Mutating a nanobody against fission yeast Otu1

The target is Otu1, a putative ubiquitin thioesterase from Schizosaccharomyces pombe. The binder, a nanobody of 125 residues, sits on a site made of helices, loops and parts of strands, where charged side chains lie beside nonpolar patches.

Target sequence: MSSLRLRLKYENQSAVETVEANATVGSFLDLVAAKFSLPRNSIALKFGFPPQDIPLVNSDVPLSTLVSSGQQILVLKNAATSFSTNEPAKPPIPNAATKPTFPPQTEISNPPAVSHQSKNTSQDPPYVSTPIGDIALRVMPDDNSCLFRALSKPLGFSPYELREIVANQVLSNPDIYSTAILGKPSIEYASWIRKETSWGGYIELSILSSHFGVEICSVDVKTGRVDSYNPQPATGQRTYIVYSGIHYDLAALAAVLWDTDVDVVLFDASDVTITPYVQQLASLLKNMHYYTDTASFSIRCTICGTGLVGEKDATAHALATGHTQFGEY

Starting nanobody: DVQLVESGGGLVQPGGSLRLSCAASGFTFSHYDVGWFRQAPGKEREFIGAISGGGSYTYYAVSEKGRFTISRDNSKNTLYLQMNSLRPEDTAVYYCAAEFGTSYEWRSPTAYDYWGQGTLVTVSS

Predicted starting complex, target first:
């Protein structure tokens, strides 16, 4: 028994709803009408990118044939006040049954994120102008959930829920997620990744991309390298995250640079033009030194994992944090 | 049936302190980020700060300069805002809010799915 997890957005209201996979368009429309106190016959529903109408004429059609779990459903009252009716030709979502690719995990976990917390809402984010619009960096809060926060909008679940999905997949598939892969037993890994203080990496990207059927491309700021997770995604959709050596942020097509509500964060996986645009953003970020150069570290704090250059840096770290245990990087 | 109910507002003199509470019900409080906003008359809602579901991380608006402290007690389903060194420009309706959704713009009011009704704080001599 599967279900669809959908984010409903009506004007400035939003809600996350879980509906049964066998729910019909009609039953879903009743739920939406009740949720937002709207007349059923005044409601139009759109999904995807660009927003496409959900056909309401055949109310007996299963909702799952029209939308996928994790999508946002735009709820509109009185269709005459709706957004543009432009309908691009969207190819069918490819059916991909490939297992996740799990590159070898290095023994060094990612250190705590180095924050770029000096940004405020009045400053423009880093962006590049392209023929399709502005590709902007959406900076995540400086905490160890940054990977999960960056993926929350494209995947449709909160950081807590994404961590739970990872933990459950690890526990359900111990032959894939062995101690050799995880660096610890699957039960211990699952408990560890559930903690909001635990930093996610390539294992989590592999699991989440496979689970949601979405390609996740991680673009490294320093090298420009693109690591693709689930390159033949079942949904035909791709999202981009930006890796700065210790932090994950999201790349978005920003229709309005200061308004993240209208960001495009899922792209057609067959569109070969988007990756170069995100690489242009990464090049801009590299020129701004928006990265941590882990290759130059000679030591690390064994308590928090922070990379350090020489004895002076270690002394400053010890004074700032109280951590006095260091090892070779 | 999600509810957020602020309390503890009132009249306070400049330089004073006030502690606001926000009682949460209808959801598993510890799973979600929660935050404080305020709205002075004629202004947009302004982000004050937020705290992660487990309470491990707190985030403050740059203009805070350390006068305000956000905390939560997950055993009581309650969010707190301790405000010190209050000034007349802190006069506003203070709101708590919960982020259930998938927004990454945690400082924007549009990132939060549920809101309390607000509690008025007046700083006046």
């Amino acid at each position: 028994m599967s279900s669809l997890r959908l984010r409903l957005k009506y004007e400035n209201q939003s809600a996350v709803e879980t509906v049964e996979a066998n729910a019909t368009v009609g039953s879903f429309l009743d739920l939406v009408a009740a949720k937002f106190s709207l007349p059923r016959n005044s409601i139009a529903l759109k999904f995807g990118f660009p927003p496409q109408d959900i056909p309401l004429v055949n109310s007996d059609v299963p909702l799952s044939t029209l939308v996928s779990s994790g999508q946002q459903i735009l709820v509109l009252k009185n269709a005459a006040t709706s957004f543009s009716t432009n309908e691009p030709a969207k190819p069918p979502i490819p059916n991909a049954a490939t297992k996740p690719t799990f590159p070898p995990q290095t023994e060094i976990s990612n250190p705590p994120a180095v924050s770029h917390q000096s940004k405020n809402t009045s400053q423009d984010p880093p962006y590049v102008s392209t023929p399709i619009g502005d590709i902007a960096l959406r900076v995540m809060p400086d905490d160890n959930s940054c990977l999960f926060r960056a993926l929350s909008k494209p995947l449709g679940f909160s950081p807590y829920e994404l961590r739970e999905i990872v933990a459950n997949q690890v526990l359900s598939n111990p032959d894939i997620y062995s101690t050799a892969i995880l660096g610890k037993p699957s039960i211990e890994y699952a408990s560890w990744i559930r903690k909001e203080t635990s930093w996610g990496g390539y294992i989590e990207l592999s699991i989440l991309s496979s689970h949601f059927g979405v390609e996740i491309c991680s673009v490294d700021v320093k090298t420009g390298r693109v690591d693709s997770y689930n390159p033949q995604p079942a949904t035909g959709q791709r999202t981009y995250i930006v890796y700065s050596g210790i932090h994950y942020d999201l790349a978005a097509l920003a229709a309005v640079l200061w308004d993240t509500d209208v960001d495009v964060v899922l792209f057609d996986a067959s569109d070969v033009t988007i990756t170069p645009y995100v690489q242009q953003l990464a090049s801009l970020l590299k020129n701004m030194h928006y990265y941590t150069d882990t290759a130059s570290f000679s030591i690390r704090c064994t308590i928090c994992g922070t990379g350090l250059v020489g004895e002076k840096d270690a002394t400053a770290h010890a004074l700032a944090t109280g951590h006095t245990q260091f090892g070779e990087y | 049936d999600v509810q957020l109910v602020e309390s503890g507002g009132g009249l306070v003199q400049p330089g004073g302190s006030l502690r606001l509470s926000c009682a949460a019900s209808g959801f598993t409080f510890s799973h979600y980020d929660v935050g404080w906003f305020r709205q002075a008359p004629g202004k947009e809602r302004e982000f004050i700060g937020a705290i992660s579901g487990g309470g491990s991380y707190t985030y403050y608006a740059v203009s805070e300069k350390g006068r305000f402290t956000i905390s939560r007690d997950n055993s009581k389903n309650t969010l707190y805002l301790q405000m010190n060194s209050l000034r007349p420009e802190d006069t506003a309706v203070y709101y708590c809010a919960a982020e259930f959704g998938t927004s990454y713009e945690w400082r924007s009011p549009t990132a939060y799915d549920y809101w309390g009704q607000g509690t008025l704080v007046t700083v006046s001599s």

Every structure and every change in binding here comes from computation, not measurement. Residues are numbered sequentially along each chain, not by an antibody scheme.

At the start, the nanobody's CDR1 places His31 against target Tyr160 and Asp33 against target Arg149. CDR2 surrounds target Glu196 with hydrogen bonds and lays Tyr57 and Tyr59 along the target loop around Asp143. In CDR3, Tyr104 nestles among target Arg138, Met140, Lys153, Leu250 and Thr260. Each candidate is made from the best design so far, called the parent.

The first candidate is E99D/T102V/W106Y, all in CDR3. Glu99 has no lasting contact, Thr102 rests on target Ser152, Gly156 and Phe157, and Trp106 lies against target Pro141. After these mutations, the binder is predicted to bind as before, so the parent stays. Val102 still meets Gly156 and Phe157, and Tyr106 still covers the proline, which suggests that a smaller ring suffices there.

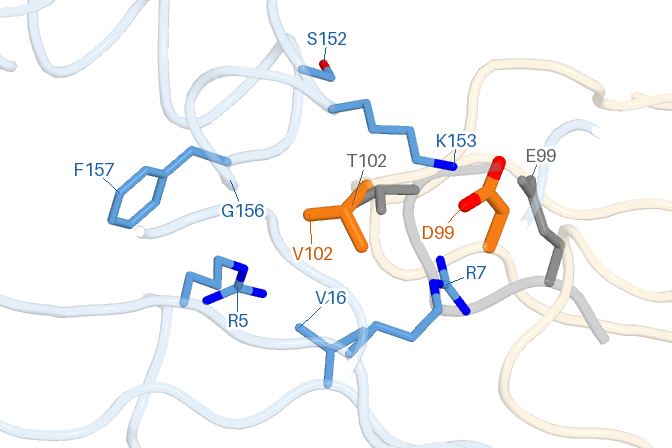
T102V and E99D with target Ser152, Gly156 and Phe157, showing old side chains in gray, new ones in orange and target residues in blue. Here and below, any dashes link polar atoms that lie close in one sampled model; some don't hold up in repeat predictions, and the text doesn't count them.

D33E/E99D lengthens the CDR1 acid paired with target Arg149 and shortens the unengaged Glu99. Its predicted effect is to leave binding as it is, and it is not kept. The pose differs, yet Glu33 makes the same salt bridge, so either acid seems able to serve.

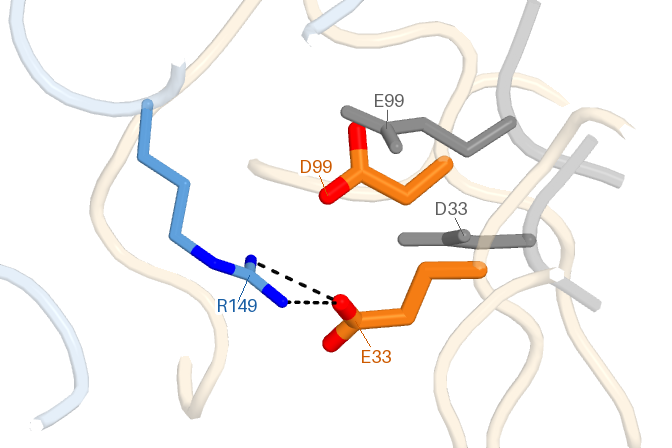
D33E and E99D with target Arg149.

D33Y/E99D makes the same change at 99 but replaces Arg149's partner with a neutral aromatic residue. This variant is one to drop, as it is predicted to bind worse. In a different pose, Tyr33 hydrogen-bonds to target Asp143 while Asp99 takes over Arg149. The previous candidate also had Asp99, so the comparison points to position 33, where an acid apparently suits the arginine better than a bulky ring does.

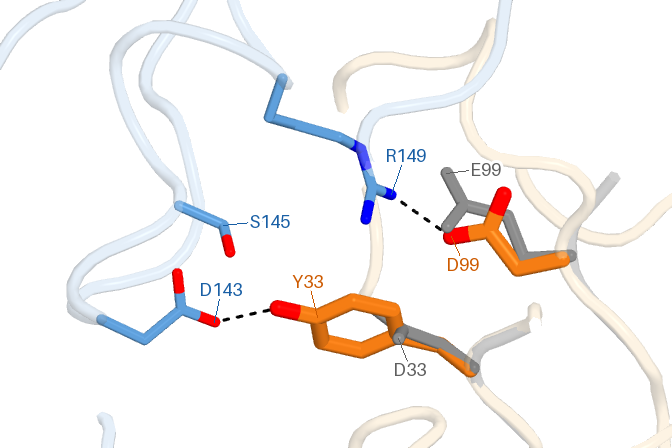
D33Y and E99D with target Asp143 and Arg149, the old binder laid onto the new pose.

T102V/W106Y changes only the threonine beside target Gly156 and Phe157 and the tryptophan on target Pro141. When you put these into the binder, predicted affinity rises slightly, and this becomes the parent. Val102 adds target Lys153 to its neighbors, and Tyr106 stays on the proline. Valine has a methyl in place of threonine's hydroxyl, which may suit this patch, though neither mutation is tested alone.

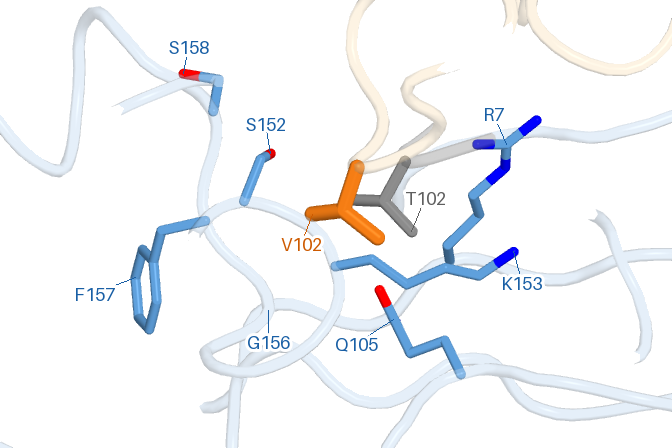
T102V with target Ser152, Lys153, Gly156 and Phe157.

E99Q/V102T neutralizes Glu99, still without a partner, and returns the valine on that patch to threonine. After this pair, the modelled binder holds more loosely, and the parent stays. Gln99 finds no partner either, Thr102 only grazes target Lys153, and binder Glu105 leaves target Thr260. Poorer packing is a plausible cause, but the lost charge may also matter.

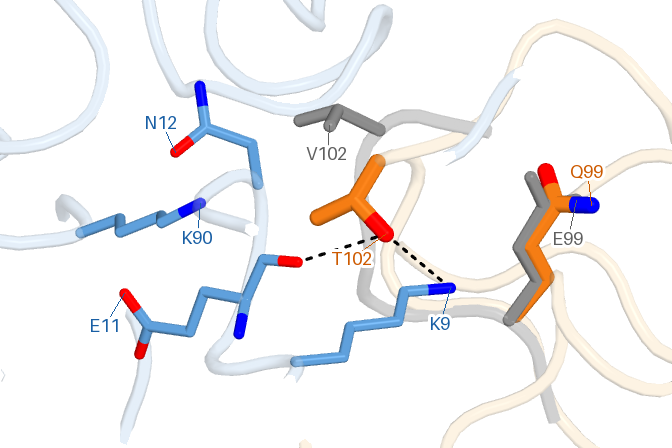
V102T and E99Q with target Lys9, Glu11, Asn12 and Lys90, the old binder laid onto the new pose.

Y32W/G101W puts tryptophans at CDR1 Tyr32, which has no stable contact, and CDR3 Gly101, which just brushes target Ser158. The computed effect on binding is negligible, and neither is kept. Trp32 reaches target Arg5 and Ser158, and Trp101 lies against the target's N-terminal region, including Leu6, Arg7 and Val16. Added contact, much of it outside the main site, brings no evident benefit.

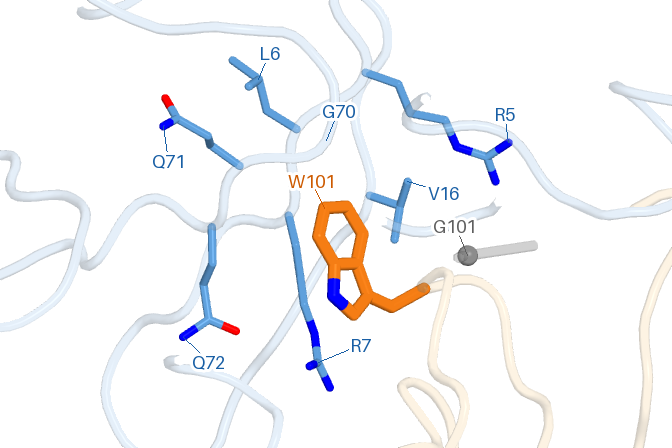
G101W with target Leu6, Arg7, Val16, Gly70 and Gln71.

E99D/S103D shortens the free Glu99 and puts an acid at CDR3 Ser103, which only skims target Arg7. This variant is a keeper, predicted to bind slightly better, and becomes the parent. Asp103 forms a salt bridge with target Lys153, binder Val102 gains a backbone hydrogen bond to that lysine, and binder Phe100 meets target Glu161. Since Asp99 remains unengaged, the new charge pair is the likelier explanation.

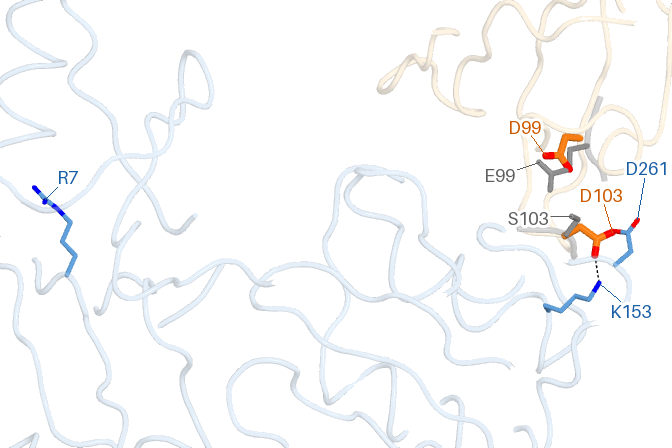
S103D and E99D with target Arg7, Lys153 and Asp261.

S56N/Y57K/T110H alters CDR2 and CDR3. Ser56 hydrogen-bonds to target Glu196, Tyr57 spans target Asp143, Asn144, Glu196 and Thr197, and Thr110 hardly reaches target Asp261. When you introduce all three, predicted affinity falls sharply, and they are discarded. Asn56 keeps hold of Glu196 and His110 finds target Asn12, but Lys57 reaches only Asp143 and the Asp142 backbone. Losing the tyrosine's broad ring may be the main cost, even though a lysine looks well matched to these acids.

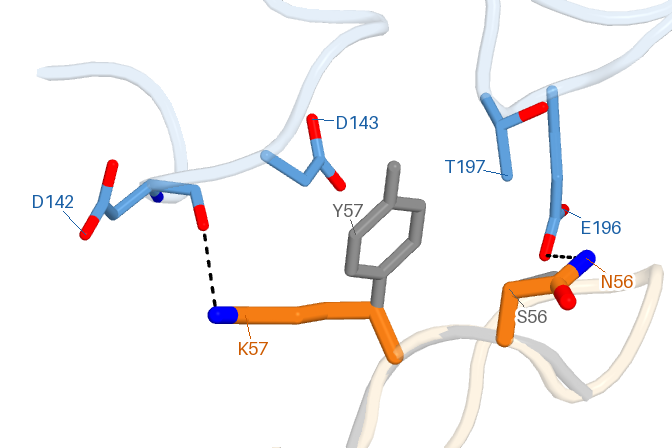
Y57K and S56N with target Asp142, Asp143, Glu196 and Thr197, the old binder laid onto the new pose.

T110R alone replaces the threonine at the fringe of target Asp261. After this mutation, the binder is expected to bind as before, and the parent stays. Arg110 forms salt bridges with target Asp259 and Asp261. Their benefit may be offset by the cost of stripping water from the charges and fixing a flexible side chain.

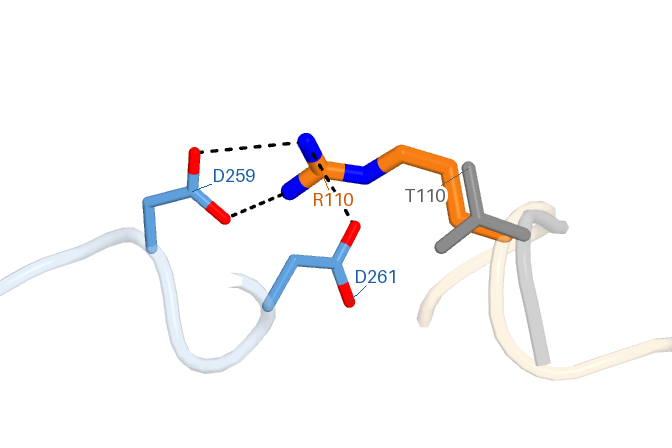
T110R with target Asp259 and Asp261.

G53Y/G54E adds side chains to two CDR2 glycines whose backbones bond to target Glu196. What this does to predicted binding is leave it unchanged, so the pair is set aside. Tyr53 lies against target Pro159, Tyr160 and Glu196 and hydrogen-bonds to Arg163. Glu54 keeps the backbone bond but brings its negative charge close to Glu196, so a favorable change and an unfavorable one may cancel.

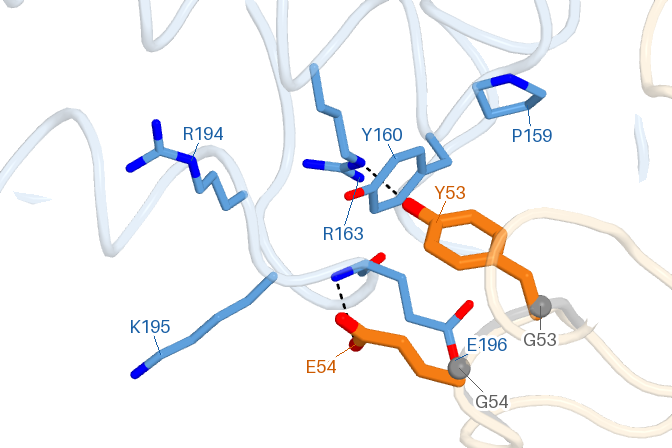
G53Y and G54E with target Tyr160, Arg163 and Glu196, the old binder laid onto the new pose.

V102T/D103S/Y106F changes the valine on target Gly156 and Phe157, the aspartate paired with target Lys153, and the tyrosine on target Pro141. The variant is dropped, with weaker predicted binding. Phe106 still covers the proline, but Thr102 scarcely reaches Lys153 and Ser103 has no partner. The loosened hold around that lysine is the probable cause.

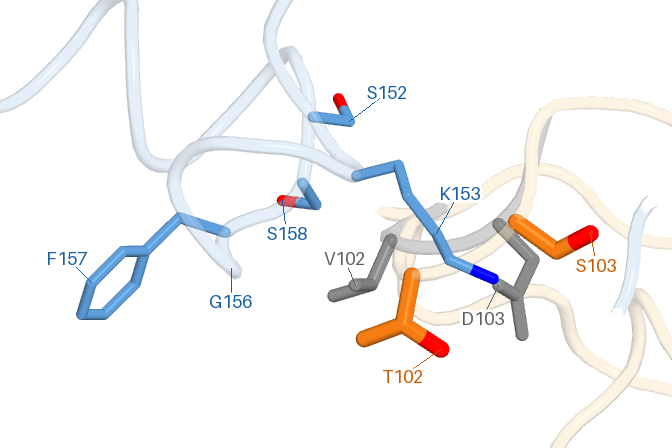
V102T and D103S with target Lys153, Gly156 and Phe157.

G53Y/T110R combines mutations at the glycine bonded to target Glu196 and the threonine near target Asp261. When you put both in, predicted affinity rises, giving a new parent. In a different pose, Tyr53 rests on target Tyr160 and Glu196 and bonds to Arg163, while Arg110 pairs with target Asp259. T110R alone made no difference, so the tyrosine appears to matter, whether by filling the space beside Tyr160 or by acting together with the arginine.

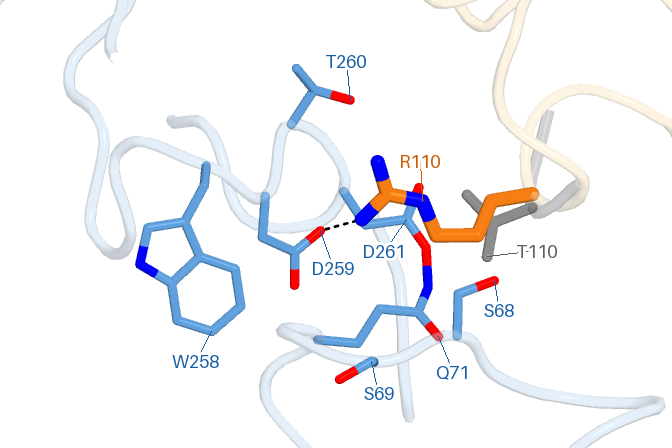
T110R with target Asp259, Thr260 and Asp261, the old binder laid onto the new pose.

G54E/V102T/D103S alters the glycine bonded to target Glu196, the valine on target Gly156 and Phe157, and the acid paired with target Lys153. After these mutations, the binder is expected to bind more loosely, and the parent stays. Glu54 again sits near a like charge, Thr102 loses Phe157, and Ser103 gives up the salt bridge. Any of these could contribute.

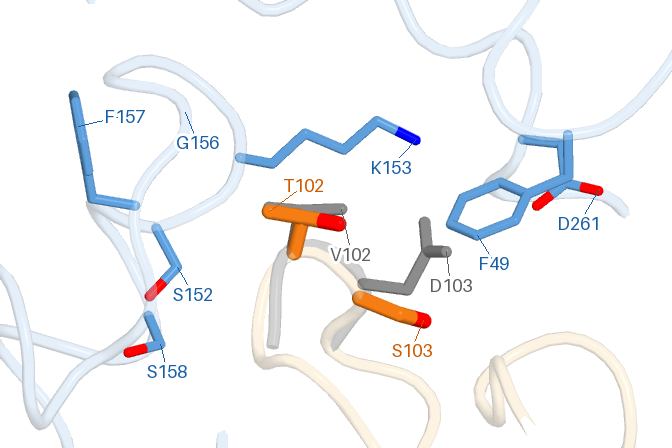
V102T and D103S with target Phe49, Lys153, Gly156 and Phe157.

F100R/Y106F changes CDR3 Phe100, which in this parent leans on target Pro91 and Ile93, and removes the hydroxyl from the ring on target Pro141. Its predicted effect is to strengthen binding slightly, and it becomes the parent. Arg100 forms a salt bridge with target Glu161, Phe106 stays on the proline, and binder Val102 regains its backbone bond to Lys153. The added charge pair is a plausible reason, although it is not tested separately.

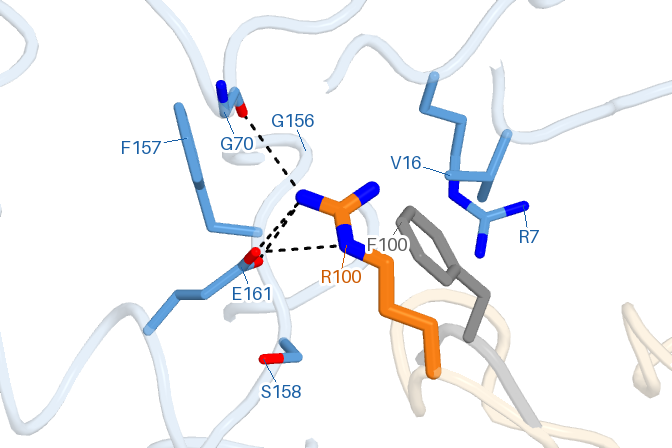
F100R with target Ser158 and Glu161, the old binder laid onto the new pose.

G55H/Y59H/R107L spans CDR2 and CDR3. Gly55 bonds through its backbone to target Glu196, Tyr59 covers target Pro141 and hydrogen-bonds to Asp143, and Arg107 just grazes target Lys119. This variant is one to drop, predicted to bind far worse. His55 keeps the backbone bond, but His59 and Leu107 now meet the target stretch from Thr106 to Ser109, and binder Tyr53 loses its bond to Arg163. The new contacts probably cannot replace those of Tyr59, though the three mutations cannot be separated.

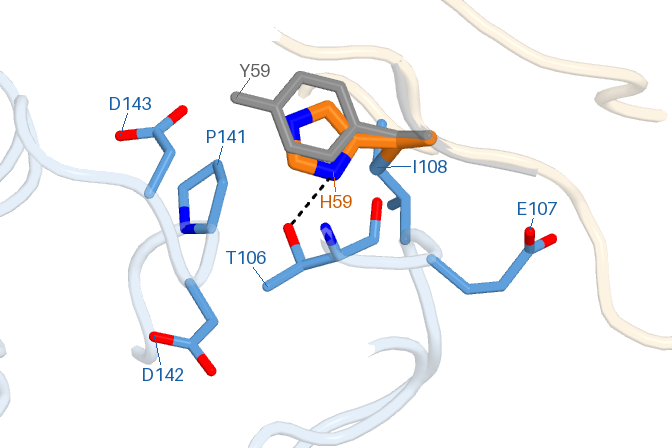
Y59H with target Thr106, Ile108, Pro141 and Asp143, the old binder laid onto the new pose.

The best design overall carries G53Y/E99D/F100R/T102V/S103D/W106F/T110R. It is predicted to bind far better than the starting nanobody, and its interface is modelled with confidence.

Final nanobody: DVQLVESGGGLVQPGGSLRLSCAASGFTFSHYDVGWFRQAPGKEREFIGAISYGGSYTYYAVSEKGRFTISRDNSKNTLYLQMNSLRPEDTAVYYCAADRGVDYEFRSPRAYDYWGQGTLVTVSS

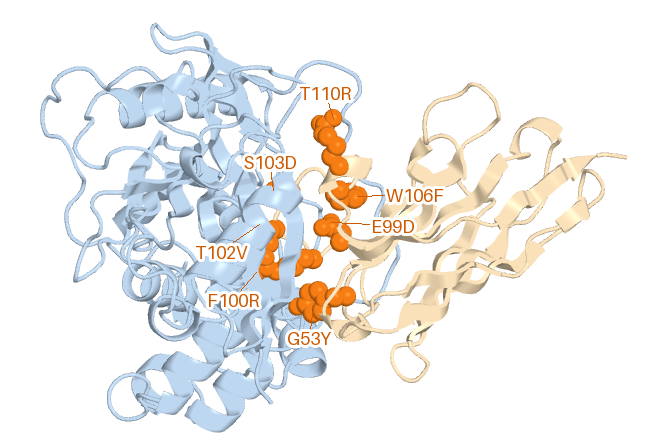
The final complex, with the target in pale blue, the binder in pale orange and side chains that differ from the start as orange spheres.

The predictions favor a binder that keeps its original anchors. In CDR1 these are His31 on target Tyr160 and an acid at 33 for target Arg149. In CDR2 they are the serines and glycines bonding to target Glu196, with tyrosines at 57 and 59 along the Asp143 loop. In CDR3, Tyr104, never varied here, lies among residues around target Met140 and bonds to Asp263, while all three aromatic side chains tried at 106 cover Pro141.

Around these anchors, the predictions favor tyrosine at 53 against target Tyr160 and Arg163, valine at 102 against Gly156 and Phe157, and complementary charges: aspartate at 103 for Lys153, arginine at 100 for Glu161 and, alongside Tyr53, arginine at 110 for Asp259 and Asp261. These gains all arrive in pairs of mutations, so individual credit is tentative. The predictions argue against replacing the tyrosines at 57 and 59 or removing the acids at 33 and 103. They offer no support for an acid at 54 beside target Glu196, or for bulky side chains that mainly add contact outside the site.